# A minibinder against a DUF424 domain-containing protein

Target, a DUF424 domain-containing protein from Euryarchaeota (possibly one domain of it): MLLRIHRSADNKEVIGLCDRELIGRTFSEGEISISINEGFFGNQPTSEEEVIRVLMNGDNITIFGKRCVDLAVSHGILEPDSCRLINGIPYTTIIRI

Starting binder, 63 residues: MKRYAVAPFEELVKGDSSNAKEFDTEEEMMDYLRSLSLSEAKPMAYKDRKTGKIELYPAYANR

Backbone model:
Amino acid sequence: MLLRIHRSADNKEVIGLCDRELIGRTFSEGEISISINEGFFGNQPTSEEEVIRVLMNGDNITIFGKRCVDLAVSHGILEPDSCRLINGIPYTTIIRI
Amino acid sequence: MKRYAVAPFEELVKGDSSNAKEFDTEEEMMDYLRSLSLSEAKPMAYKDRKTGKIELYPAYANR
């Protein structure tokens, strides 16, 4: 799993989390085409333990991929079937106020 | 209709560009993206209408 934390000067965070095999790919469905770009998701392999810690505490997490979504569901962070799909690939954004 | 659109990711993936900021060139678009500051914690994205491709942008990471 790949994890990237983007921090602003005012302590806001924007977090990208995706399955490792998705990076650099583009998925299209109908008129929508989504690129899993390294600039947002990074290229840093990250342990499940660190991923879970970030999922529990992060305020703005965009998640792409079945492995990452299943991990979040198994820890009660996401509900089953709460994600959008593109070519069968689940994705969502977790926003915590 | 201009080639490049910037809006929250959730709007672009729904095909909704009605509130998007639009640009003719990638450089103009990237200058705008770099100027964004976080007032709400929403992931921003951009769309290249020539290809239909949407990419997330970490709008606040380069500060």

In the starting model, the binder's fourth strand runs alongside a target strand. Binder Ile54 makes backbone hydrogen bonds with target Ser33 and Ser35, and binder Leu56 lies against target Phe40 and Phe41. From the binder's first helix, Phe9 reaches a hydrophobic patch of target Ile34, Phe64 and Tyr91. The binder's C-terminal tail passes over target His6, Ser8 and Val14.

All structures and binding outcomes here are computed predictions, not measurements. Each mutant is built on and compared with the baseline, the best design so far, and every replacement is in the binder.

## The first helix, the paired strand and the tail

Phenylalanine 9 to aspartate, with isoleucine 54 to serine, ranks far worse than the start. No reliable complex is predicted. Aspartate would put a charge on the hydrophobic patch, and serine favors a strand less than isoleucine does, so either could be responsible. The baseline stays.

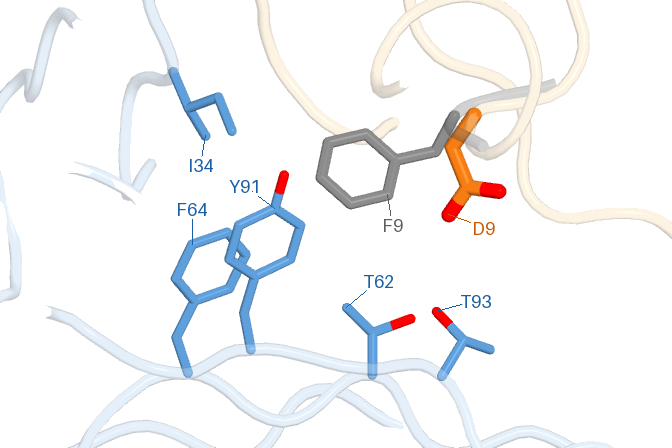
Phenylalanine 9 to aspartate, overlaid on the earlier pose, with the old side chain gray, the new one orange, and target Ile34, Phe64 and Tyr91 among the blue residues. Dashes in these pictures mark polar contacts in a single prediction; the text follows the consensus of the predictions, so the two can differ.

With lysine 53 to threonine and alanine 59 to proline, predicted affinity increases. Threonine, well suited to strands, keeps the lysine's contact with target Ser35. Proline settles against target His6, Val14 and Phe40, where alanine had no lasting contact, while binder Pro58 moves from target His6 and Phe40 to Gly39. The new packing is a plausible cause, though neither replacement is tested alone. Both enter the baseline.

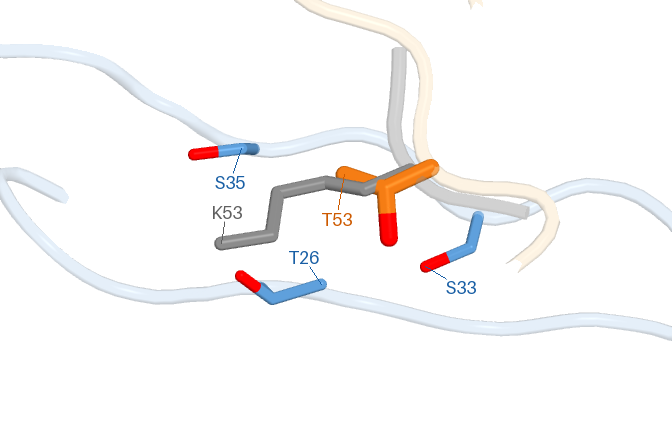
Lysine 53 to threonine, with target Thr26, Ser33 and Ser35.

The mutant carrying leucine 56 to tyrosine and tyrosine 60 to leucine is inferior by the score and is dropped. The pose shifts: binder residue 56 leaves target Asn37, Phe40 and Phe41 for Ser33, Ile34 and Phe64, and binder Ile54 now pairs with target Glu31. Binder Leu60 loses the tyrosine's hold on target His6, Arg7 and Ser8. The strand appears to slip, perhaps to accommodate the larger ring at 56.

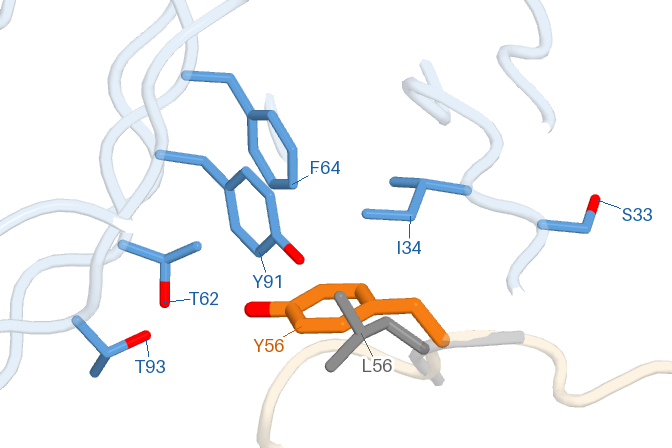
Leucine 56 to tyrosine, the old binder overlaid on the new pose, with target Ser33, Ile34 and Phe64.

Valine 13 to serine, together with tyrosine 60 to phenylalanine, ranks better. Serine gives up the valine's contact with target Ile34, keeps Tyr91, and forms hydrogen bonds to target Arg84. Phenylalanine retains target His6, Arg7 and Ser8 and adds Lys12 and Val14, possibly because a ring without a hydroxyl sits more easily against their nonpolar parts. The credit cannot be divided, and both are carried forward.

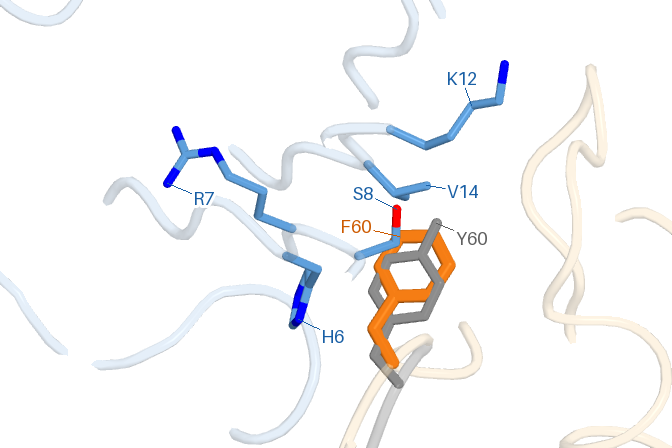
Tyrosine 60 to phenylalanine, with target His6, Arg7, Ser8, Lys12 and Val14.

## The middle loop and its neighbors

Alanine 41 to phenylalanine leaves predicted affinity about the same. The alanine only grazes target Asn60 and Ile95. In the mutant, binder Phe41 makes a backbone hydrogen bond to Asn60 and binder Pro43 leans on that residue, but the added ring seems to find no useful surface. It is not kept.

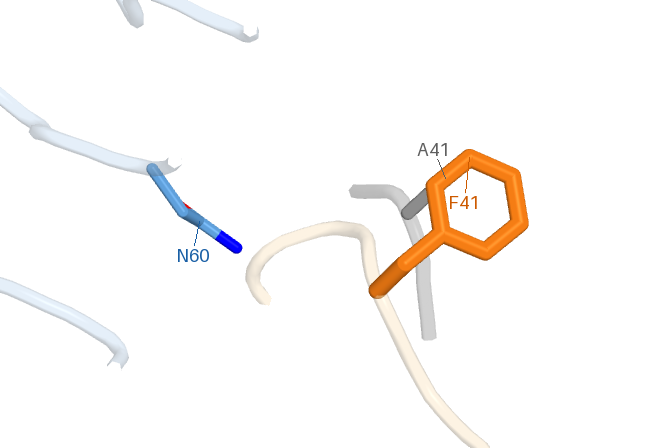
Alanine 41 to phenylalanine, with target Asn60.

Changing serine 13 to alanine and leucine 56 to phenylalanine decreases predicted affinity. Alanine stays on target Tyr91 but loses the hydrogen bonds to Arg84. Phenylalanine keeps the leucine's partners and adds target Thr62, yet binder Phe9 comes off target Phe64. Lost polar bonding, crowding or both may explain the result, and the baseline is unchanged.

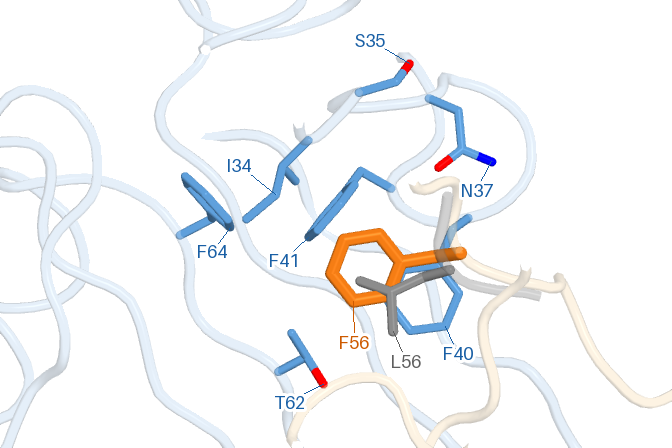
Leucine 56 to phenylalanine, with target Asn37, Phe40, Phe41 and Thr62.

Leucine 12 to proline with serine 39 to phenylalanine is far inferior by the score. The original residues merely brush target Ile32 and Lys12, respectively, and their replacements hold no contact. Binder Phe9 also loses target Ile34, and binder Ser13 loses target Tyr91 and its backbone bond to Arg84. Proline may distort the helix that presents both. Neither replacement is retained.

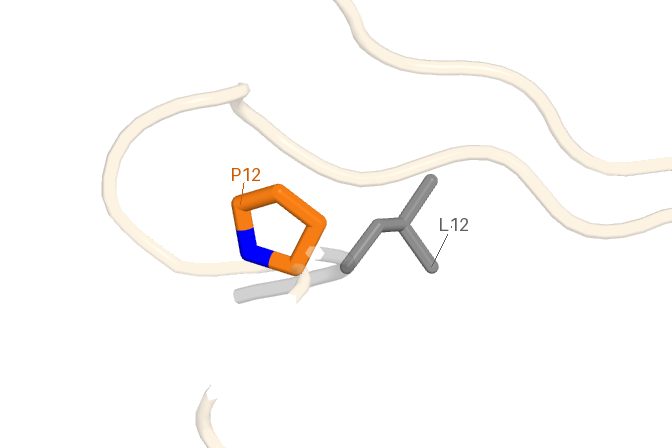
Leucine 12 to proline, with no target residue near enough to draw.

Glutamate 40 to alanine plus glutamate 55 to glycine ranks worse and is set aside. Binder residue 40 goes from no stable contact to a faint one with target Lys12. Binder Glu55 rests on target Ser35 and Asn37, which glycine hardly reaches, and neighboring Ile54 loses target Ile34. Glycine both removes a side chain and tends to loosen a strand.

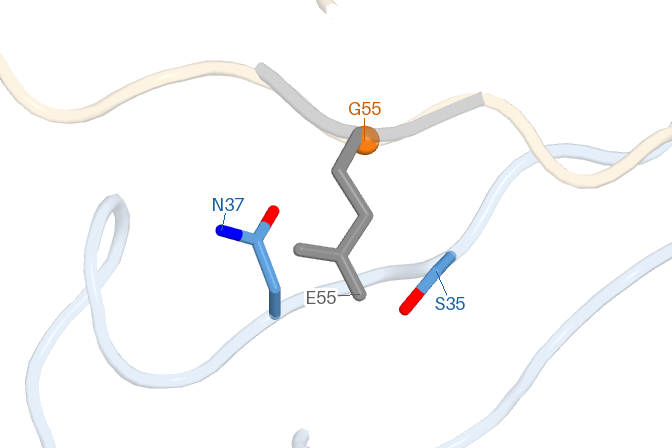
Glutamate 55 to glycine, with target Ser35 and Asn37.

Glutamate 40 to alanine alone ranks about level with the baseline, which stays. Neither side chain engages the target steadily. This points to the glycine at 55 as the source of the preceding loss.

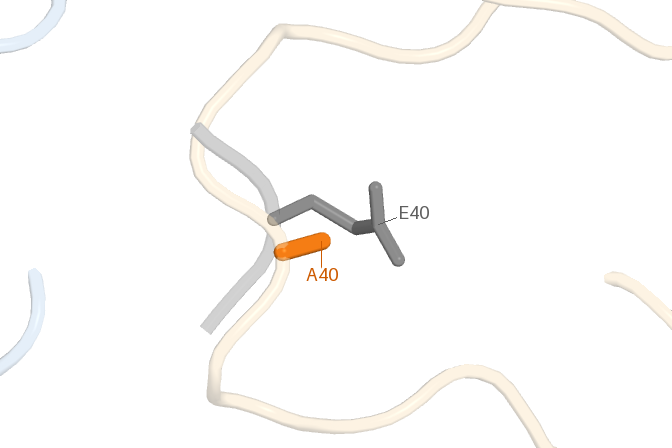
Glutamate 40 to alanine, with no target residue within drawing range.

## The tail and the central contacts

For phenylalanine 60 to glutamine, predicted affinity decreases. The ring spans target His6, Arg7, Ser8, Lys12 and Val14, whereas glutamine holds none of them. A flexible polar side chain apparently cannot stand in for that broad, flat surface, so phenylalanine remains.

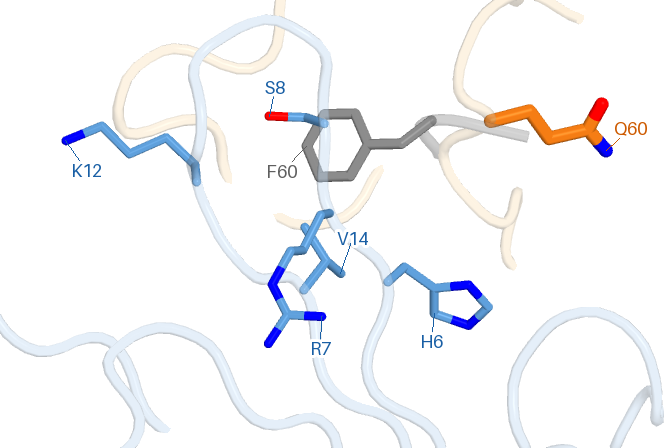
Phenylalanine 60 to glutamine, with target His6, Arg7, Ser8, Lys12 and Val14.

Glycine 15 to valine, paired with tyrosine 57 to isoleucine, ranks much worse and is discarded. Both positions stay marginal, 15 near target Ile32 and now Glu31, and 57 near target Phe40, so their own contacts explain little. Elsewhere, binder Ser13, Lys14 and Thr53 lose their packing against target Tyr91, Arg84 and Ser35, respectively. One possibility is that glycine permits a turn after the helix that valine resists.

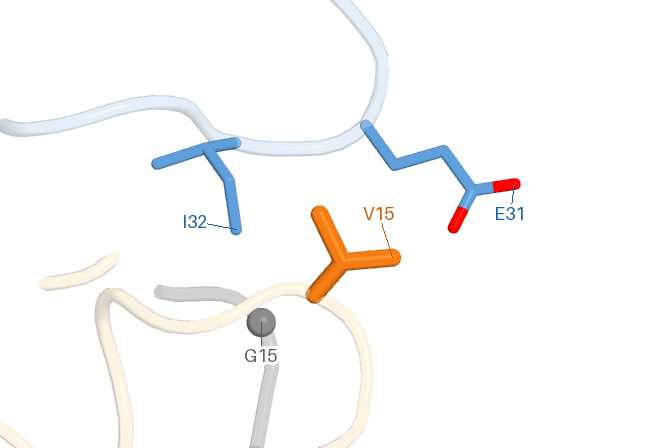
Glycine 15 to valine, with target Glu31 and Ile32.

With proline 43 to arginine and isoleucine 54 to glutamine, predicted affinity decreases sharply, and the binder cannot be placed with confidence. In the baseline, which is kept, binder Pro43 sits on target Thr93, and binder Ile54 pairs with the target strand while touching Ile34. Both polar replacements at 54 thus accompany an uncertain complex, although each comes with a second change.

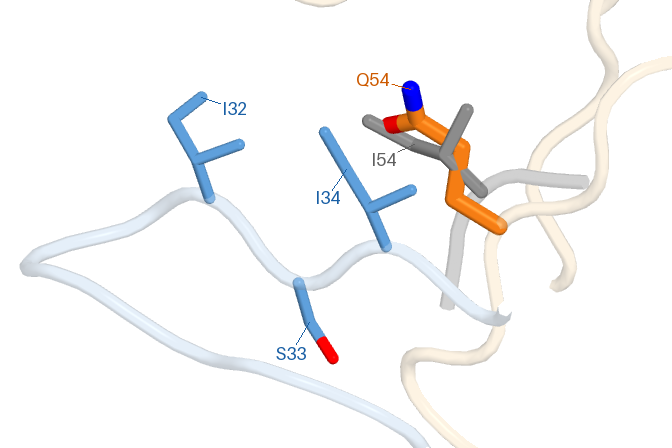
Isoleucine 54 to glutamine, overlaid on the earlier pose, with target Ile32, Ser33 and Ile34.

Phenylalanine 9 to alanine with proline 58 to arginine is greatly inferior by the score, again without a dependable pose. Alanine is too short to cover target Ile34, Phe64 and Tyr91 as the ring does, and arginine replaces a rigid residue beside target Gly39. Either loss could matter, and neither replacement goes forward.

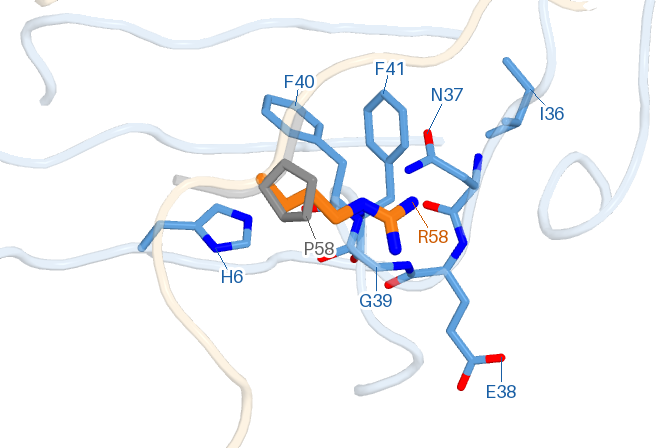
Proline 58 to arginine, overlaid on the earlier pose, with target His6, Gly39 and Phe40.

Proline 59 to serine ranks worse. Serine lets go of target His6, Val14 and Phe40, and binder Pro58 returns from target Gly39 to His6 and Phe40, as when residue 59 was alanine. This suggests that Pro59 both fills that surface and positions its neighbor. The proline stays.

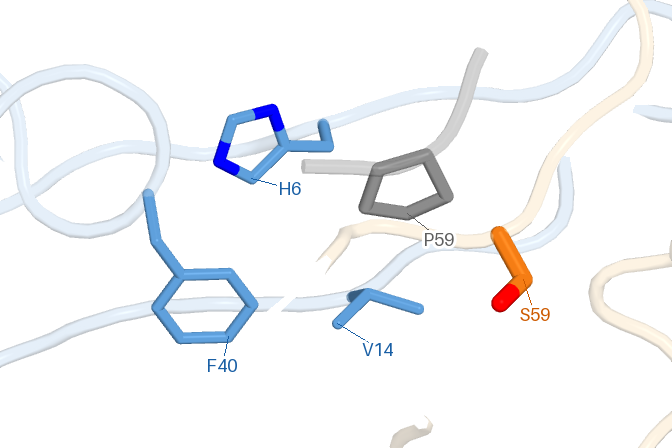
Proline 59 to serine, with target His6, Val14 and Phe40.

Replacing phenylalanine 60 with asparagine decreases predicted affinity. Of the ring's wide footprint, only glancing contacts with target Arg7 and Ser8 survive. Leucine, glutamine and asparagine all fail to pack here while tyrosine and phenylalanine do, implying a preference for an aromatic ring. The baseline holds.

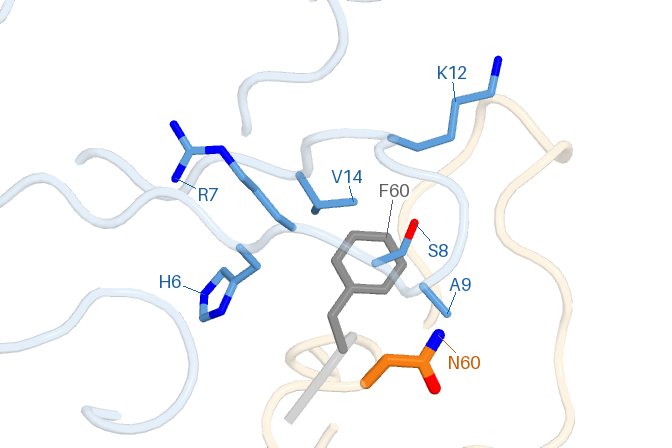
Phenylalanine 60 to asparagine, with target His6, Arg7, Ser8, Lys12 and Val14.

Proline 58 to asparagine ranks far worse and is not adopted. Asparagine keeps the contact with target Gly39, adds His6, and forms hydrogen bonds to both, so the contacts do not account for the drop. Proline's value may lie in restraining the tail's backbone.

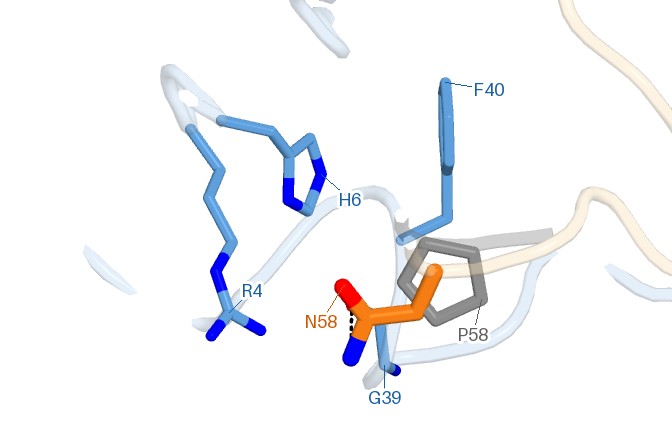
Proline 58 to asparagine, with target Arg4, His6, Gly39 and Phe40.

## The edges of the site

Arginine 63 to glutamine is superior by the score and joins the baseline. The terminal arginine has no settled partner, whereas glutamine lies against target Ser8 and forms a hydrogen bond to the backbone of target Ala9. The shorter, neutral amide probably helps fasten the end of the tail.

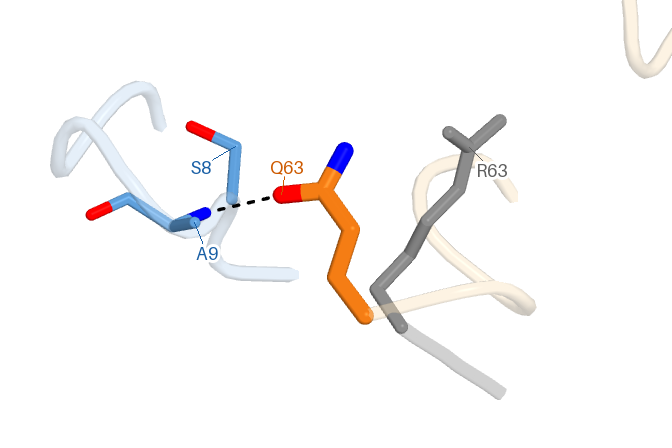
Arginine 63 to glutamine, with target Ser8 and Ala9.

Leucine 38 to glutamate with glycine 52 to lysine leaves the ranking essentially unchanged. Binder residue 52, previously just skimming target Ser33, now pairs with its backbone and forms a salt bridge with target Glu31. Binder residue 38, previously without a steady partner, meets target Ser8 and Lys12 but approaches the like charge of target Asp10. Binder Thr53 also loses target Ser35. Gains and costs may cancel, and neither replacement is kept.

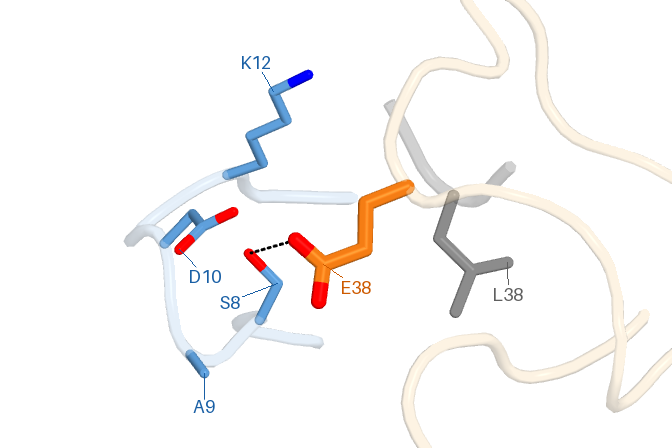
Leucine 38 to glutamate, with target Ser8, Ala9, Asp10 and Lys12.

## The whole interface

The best design overall: MKRYAVAPFEELSKGDSSNAKEFDTEEEMMDYLRSLSLSEAKPMAYKDRKTGTIELYPPFANQ

It carries valine 13 to serine, lysine 53 to threonine, alanine 59 to proline, tyrosine 60 to phenylalanine and arginine 63 to glutamine. It ranks far better than the start, and its interface is predicted with confidence.

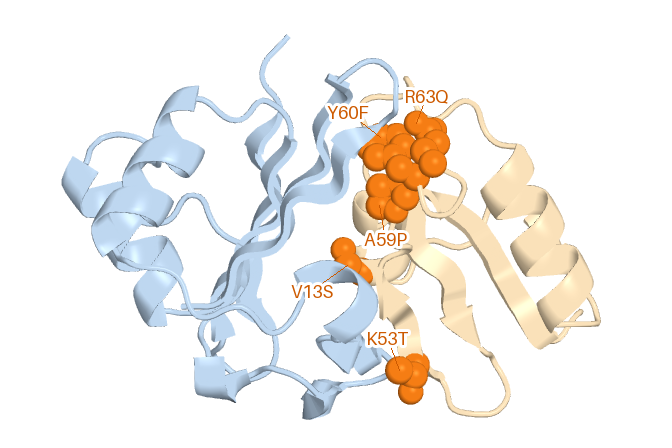
The final complex, with the target pale blue, the binder pale orange, and side chains that differ from the start as orange spheres.

The predictions favor a binder strand paired with target Ser33 and Ser35, with branched Thr53 and Ile54, a side chain at 55 that reaches target Ser35 and Asn37, and Leu56 against target Phe40 and Phe41. On the binder's helix, they favor Phe9 over the hydrophobic patch and a small hydrogen-bonding Ser13 beside target Arg84. Most of these preferences rest on paired replacements.

The evidence is most direct in the binder's tail, where single replacements favor rigid prolines at 58 and 59, an aromatic ring at 60, and glutamine at 63 near target Ser8 and Ala9.

The models argue against polar replacements at binder positions 58 to 60 and glycine at 55. Less certainly, they disfavor losing the ring at 9, polar residues at 54, aromatics at 56, proline at 12 and valine at 15. Extra contacts alone do not ensure higher predicted affinity, which seems to depend as much on preserving the shape of the helix, strand and tail.